# Nanobody variants against a Moraxella BrnT family toxin

The starting design was a 125-residue nanobody (VHH), modelled against a BrnT family toxin from Moraxella with most of its contacts coming from CDR2 and CDR3.

Target sequence: MNQTHIINDITFEWDSNKALLISKTHGVTFQECATILFNPTTITKQDYRDYGERRFISTGCSDKARILTVVWTERYDKIRLITGFLASKDQIKEFYYG

Starting nanobody: QVQLQESGGGTVQPGGSLKLSCSAAPELISRIFGMGWFRQAPGQEREFVAGISLKGGLTYYADSVKGRFTISRDNAMNAVYLQMNSVKAEDTAVYYCAAGSSAIIRYPDSANYYWGQGTQVTVSS

Co-folded model of the target and the binder:
Amino acid sequence: MNQTHIINDITFEWDSNKALLISKTHGVTFQECATILFNPTTITKQDYRDYGERRFISTGCSDKARILTVVWTERYDKIRLITGFLASKDQIKEFYYG
Amino acid sequence: QVQLQESGGGTVQPGGSLKLSCSAAPELISRIFGMGWFRQAPGQEREFVAGISLKGGLTYYADSVKGRFTISRDNAMNAVYLQMNSVKAEDTAVYYCAAGSSAIIRYPDSANYYWGQGTQVTVSS
């Protein structure tokens, strides 16, 4: 089941079962994940693996001052959040040092 | 080196139209995922106008310009455009192009964006 969330006129969506899963396994919510996409310090890469859609991986600081990695895609007028978790050591290194 | 270059500013009458352009240097393209337009009138803080994601083309607008302004992109030219229609006196400002590694370009004074030098738009009778 899809849930939607609007921040500053940008619509985010996600699967509700996935939201429960990442809350239990990673201690993050998709609401927090969305906030990194507004943060100017966030870095983004395209994930070139073939999922039948273009996926992006962003690493950035959330509104709770945590460094998260968020996997997302664009669907016409929305950003779909696919998963999110606390950034790995390598991702934190890339975030701070490029 | 100029990494973002705005053009198209000028004087326009109320109700008129103007098209702004911003081009990104080729070496910047691999590092940016979003571009947007901001504006600053004398004595005011810089404010967000419109933004676009560079990979999927998601567009978003400040409420004050919705329905009047359209942001678009040309991937072949590494450029974004701001079509300003039905302009009003309150649209008078210096317009700045910004680009960054975030898909959403909405924070008006970030040192982490690349910024153009600005182009003046003046709405006067």

Numbering is sequential along each chain, with no antibody scheme applied. The nanobody's CDR3 lay across target residues Leu37 to Thr44, with its Ile104 among the target's Ile10, Leu37, Phe38 and Ile79. CDR2 gathered around the target's Glu74, and Phe33 of CDR1 rested on target Thr44, Lys45 and Phe56. All structures and binding outcomes here were computed, and none was measured.

Variant 1. p.Ser102Val, in CDR3, was predicted to bind more tightly than the starting design. Serine had hydrogen-bonded to the backbone of target Leu37, whereas valine packed against Leu37, Phe38, Asn39, Pro40 and Thr42. A branched nonpolar group probably suited this largely hydrophobic stretch, and the nanobody's Ile104 also gained a backbone hydrogen bond to Leu37. Val102 was carried forward.

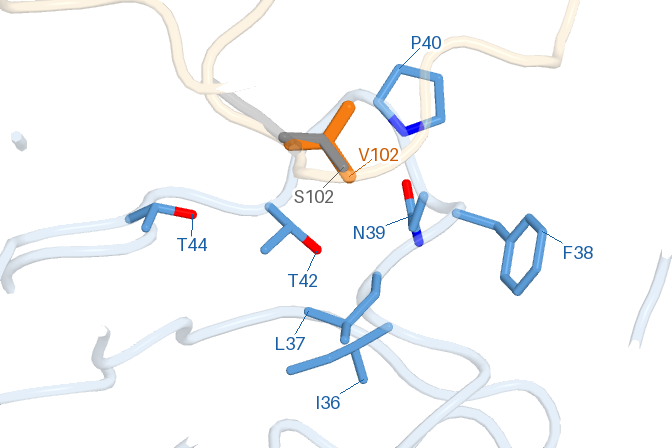
p.Ser102Val beside target Leu37 to Pro40, with the old side chain gray, the new one orange and target residues blue. Throughout, dashed lines are the polar contacts of just the one model drawn; the text goes by what most predictions agree on, which may be fewer bonds.

Variant 2. With p.Arg106Leu, in CDR3, computed binding went down sharply from the best design so far. Arginine had bonded to the backbone of target Asn8 and formed a salt bridge with Asp9. Leucine could do neither, and lay against target Leu37 and Ile79 in a different pose. The polar contacts may have helped orient the nanobody, and Arg106 stayed.

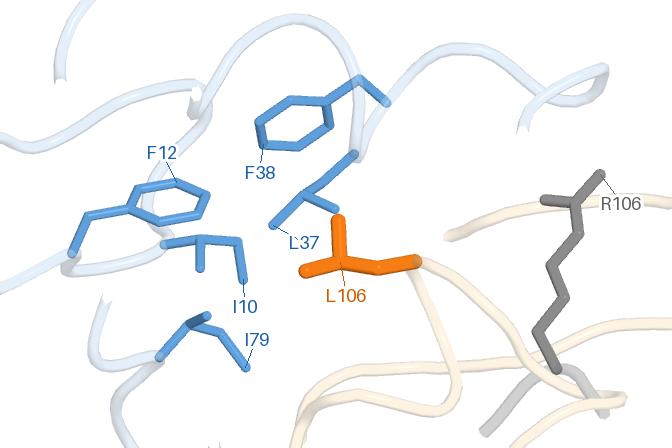
p.Arg106Leu near target Leu37 and Ile79, with the old binder superposed on the new pose.

Variant 3. p.Ser53Pro, in CDR2, was predicted to be strongly deleterious. Serine had hydrogen-bonded to target Glu74, and with proline no reliable complex emerged. Proline lacks a hydroxyl and restricts the backbone, either of which could have mattered. It was discarded.

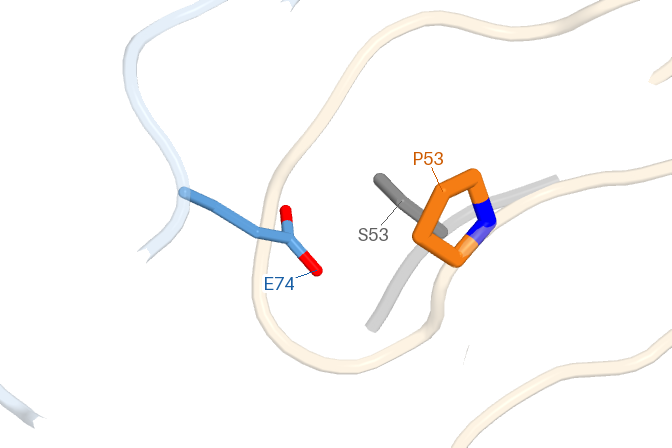
p.Ser53Pro beside target Glu74, with the variant placed on the earlier pose.

Variant 4. Predicted affinity was much lower with p.Leu58Asn, in CDR2. Leucine had rested against target Asp77 and Ile79, and the variant could not be placed with confidence. A polar amide was probably a poor partner for Ile79, so Leu58 remained.

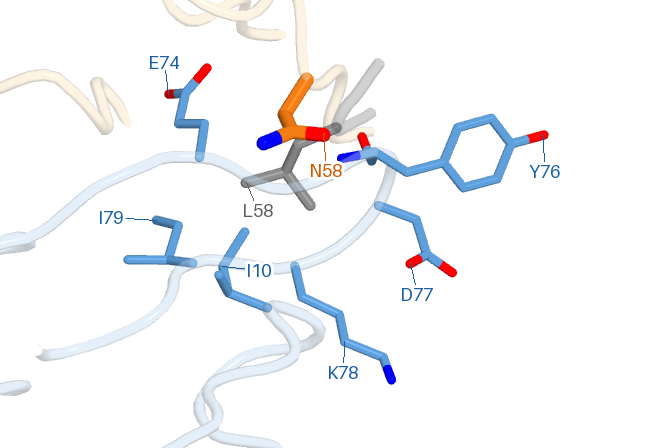
p.Leu58Asn near target Asp77 and Ile79.

Variant 5. p.Ser53Asn was predicted to bind far more weakly. Asparagine can donate hydrogen bonds, yet no dependable pose was found in which it replaced serine's bond to target Glu74. Together with the proline result, this suggested a site fitted to a small hydroxyl side chain. Ser53 was kept.

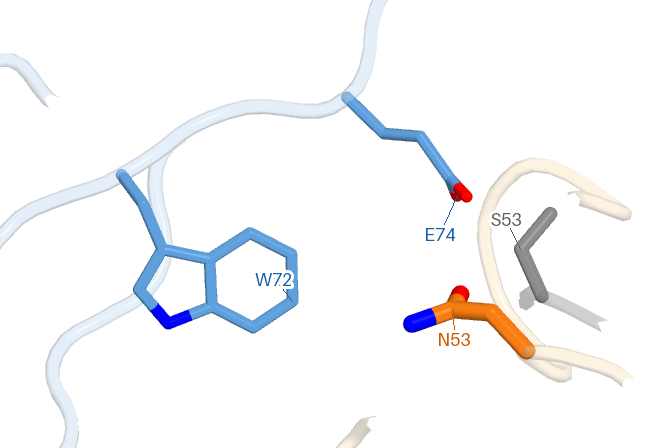
p.Ser53Asn beside target Trp72 and Glu74.

Variant 6. Computed binding went up greatly with p.Leu54Tyr, in CDR2. Leucine had made no consistent contact. Tyrosine packed against target Phe56 and hydrogen-bonded to Gln46, while its backbone bonded to Glu74. The larger aromatic side chain apparently reached surface that leucine had left unused, and this became the best design so far.

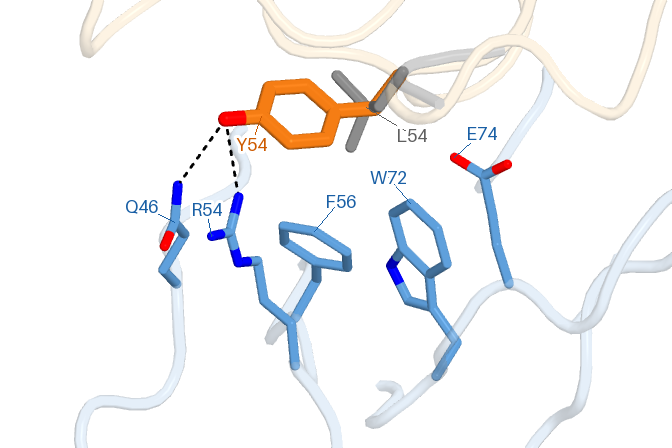
p.Leu54Tyr among target Gln46, Phe56 and Glu74.

Variant 7. p.Leu58Ile was predicted to be neutral. Leucine had by now touched target Ile10, Asp77 and Ile79, and isoleucine exchanged Ile10 for Glu74 and Lys78. The two equally sized hydrophobic residues seemed to serve about equally well, and the substitution was not adopted at this step.

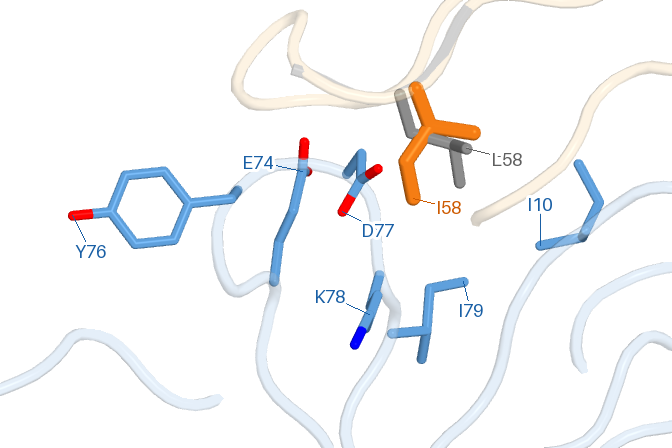
p.Leu58Ile near target Ile10, Glu74 and Asp77 to Ile79.

Variant 8. Predicted affinity was essentially unchanged by p.Tyr54Phe. Phenylalanine kept the packing against target Phe56 without the hydrogen bonds to Gln46 and Glu74. This implied that the ring supplied most of the benefit at this position. Tyr54 stayed in place.

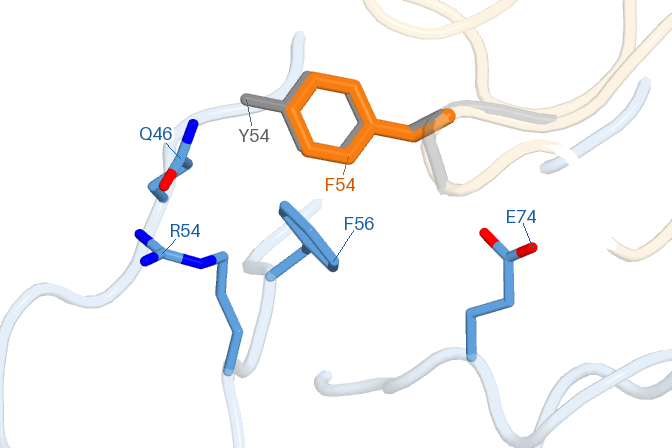
p.Tyr54Phe near target Gln46 and Phe56.

Variant 9. p.Leu58Ile/p.Ala103Pro was predicted to bind more tightly. Ile58 made the same contacts as in variant 7, and Pro103 in CDR3 touched target Leu37 and Trp72, as alanine had. The nanobody's Lys55 and Val102 gained hydrogen bonds to the backbones of target Glu74 and Thr42, respectively. Since p.Leu58Ile alone had been neutral, the gain probably came from proline, perhaps through stiffening of the loop, though it was never tried without Ile58. Both substitutions were carried forward.

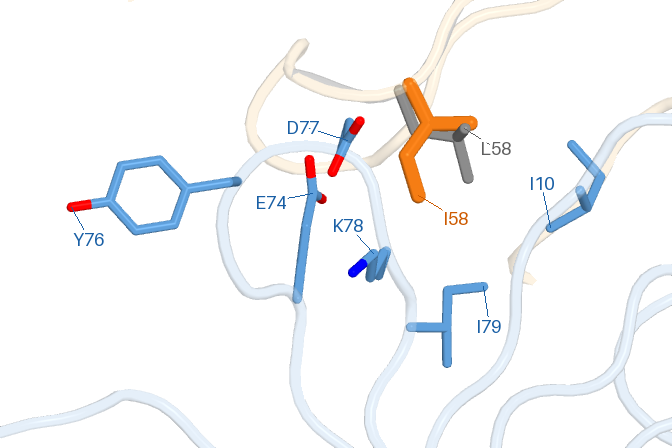
p.Leu58Ile, one of the two substitutions, near target Glu74 and Asp77 to Ile79.

Variant 10. With p.Gly57Gln/p.Tyr113Val, predicted affinity was lower. In CDR2, glycine's backbone bond to target Glu74 gave way to glutamine packing against Tyr76, and the nanobody's Lys55 also lost its bond to the Glu74 backbone. In CDR3, valine touched target Pro40 as tyrosine had. A disturbed CDR2 was a plausible cause, but the two effects could not be separated, and neither change was kept.

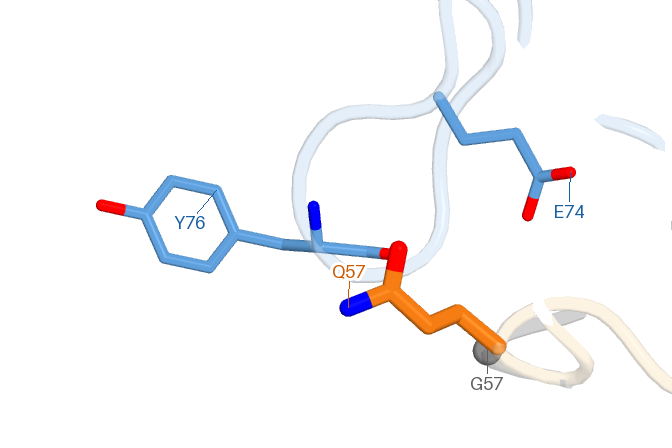
p.Gly57Gln near target Glu74 and Tyr76.

Variant 11. p.Ile58Gly/p.Ile104Tyr sent computed binding far down. Ile58 had covered target Glu74 and Asp77 to Ile79, while Ile104 had nestled among Ile10, Phe12, Leu37, Phe38 and Ile79. The variant had no credible pose. Glycine removed a packing side chain and tyrosine may have crowded the hydrophobic cluster, so either could have been responsible. Both isoleucines remained.

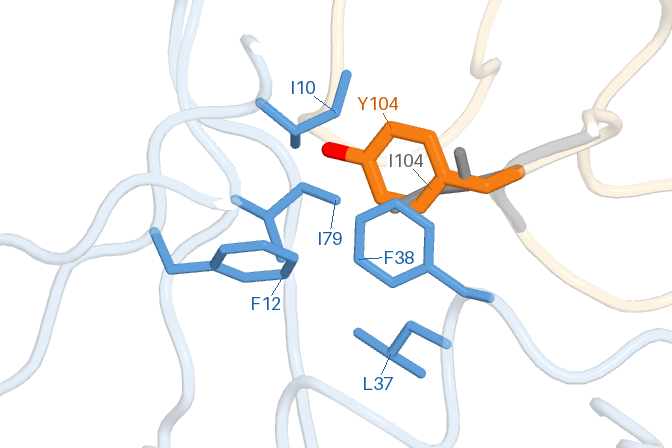
p.Ile104Tyr among target Ile10, Phe12, Leu37, Phe38 and Ile79, with the variant placed on the earlier pose.

Variant 12. p.Val102Asn was predicted to be deleterious. Asparagine retained valine's contacts with target Asn39, Pro40 and Thr42, including the backbone bond to Thr42, but lost Leu37 and Phe38. As with the original serine, a polar side chain seemed less suited to those hydrophobic residues. Val102 was retained.

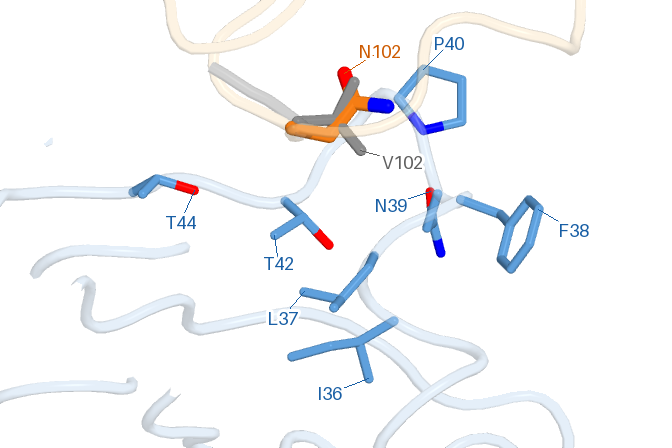
p.Val102Asn beside target Leu37 to Pro40 and Thr42.

Variant 13. Computed binding went down with p.Tyr60Arg, in CDR2. Tyrosine had packed against target Ile10. Arginine kept that contact, bonded to the Asn8 backbone and formed a salt bridge with Asp9. However, the nanobody's framework Lys66 lost its own bridge to Asp9, and Val102 lost packing against target Leu37 and Thr42. The new charge appeared to displace an existing pairing, and Tyr60 stayed.

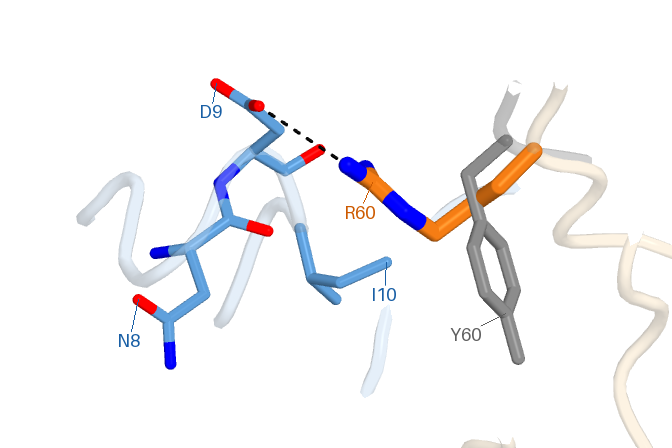
p.Tyr60Arg beside target Asn8, Asp9 and Ile10.

Variant 14. p.Phe33Glu/p.Tyr107Leu was predicted to bind much more weakly. Of Phe33's partners, target Thr44, Lys45 and Phe56, glutamate kept only Thr44. In CDR3, Tyr107 had bonded to target Asn8 and packed against Phe38, whereas leucine touched Pro40. The nanobody's Tyr54 also came off Phe56. Lost aromatic packing was a likely cause, though neither substitution could be singled out, and both were dropped.

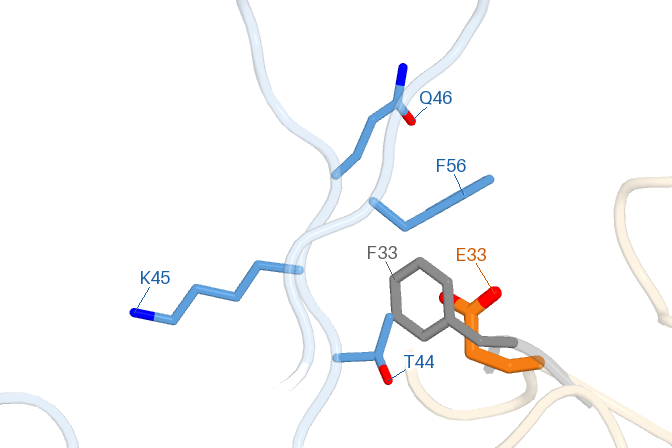
p.Phe33Glu near target Thr44, Lys45 and Phe56.

Variant 15. Predicted affinity was far lower with p.Ile58Thr. Threonine hydrogen-bonded to target Glu74 but gave up isoleucine's packing there and along Asp77 to Ile79. The nanobody's Tyr54 lost contact with target Arg54 and Phe56, and its Asp63 came close to the like-charged target Asp9. As with asparagine, a polar group seemed unable to replace hydrophobic bulk, so Ile58 was kept.

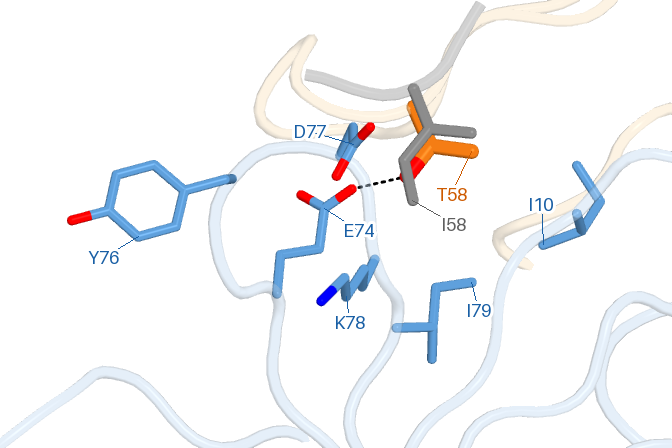
p.Ile58Thr near target Glu74 and Asp77 to Ile79.

Variant 16. p.Phe33Tyr left computed binding about level. Tyrosine preserved the packing against target Thr44, Lys45 and Phe56 and added Gln46, while the nanobody's Tyr54 lost its hydrogen bond to target Arg54. The extra hydroxyl appeared to be tolerated without net benefit, and Phe33 remained.

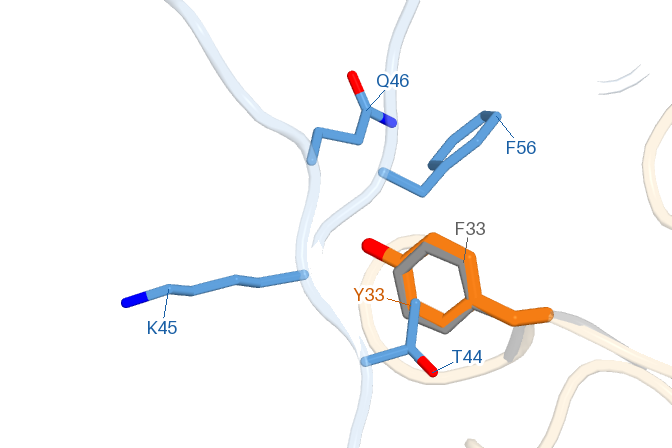
p.Phe33Tyr beside target Thr44 to Gln46 and Phe56.

The best design overall was variant 9, carrying p.Leu54Tyr/p.Leu58Ile/p.Ser102Val/p.Ala103Pro. Its interface was modelled with confidence, and its predicted affinity was far higher than that of the starting design.

Final nanobody: QVQLQESGGGTVQPGGSLKLSCSAAPELISRIFGMGWFRQAPGQEREFVAGISYKGGITYYADSVKGRFTISRDNAMNAVYLQMNSVKAEDTAVYYCAAGSVPIIRYPDSANYYWGQGTQVTVSS

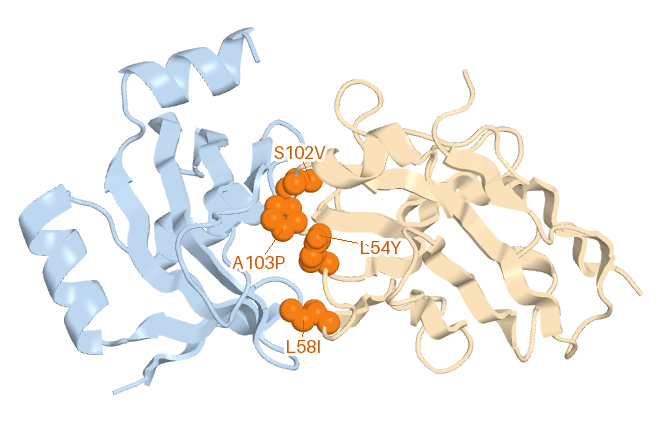
The final complex, with the target pale blue, the nanobody pale orange and the side chains that differ from the start as orange spheres.

For this target, the predictions favored well-fitted nonpolar packing. In CDR3, that meant valine at 102 against target Leu37 and Phe38, and probably proline at 103 beside Trp72. Ile104 occupied the neighboring hydrophobic cluster, although it was never varied alone. Target Phe56 was best served by aromatic rings, with phenylalanine or tyrosine comparable at nanobody positions 33 and 54. Position 58 called for leucine or isoleucine beside target Ile79.

Among polar features, the predictions favored keeping the nanobody's Ser53, and tentatively Gly57, at target Glu74. They also favored retaining its Tyr60 and Arg106, though the latter's target contacts did not persist in the final model. The changes to avoid were polar side chains at 58 or 102, proline or asparagine at 53, leucine at 106, and arginine at 60 competing for Asp9. A new hydrogen bond or salt bridge did not improve predicted binding when existing packing was lost along with it.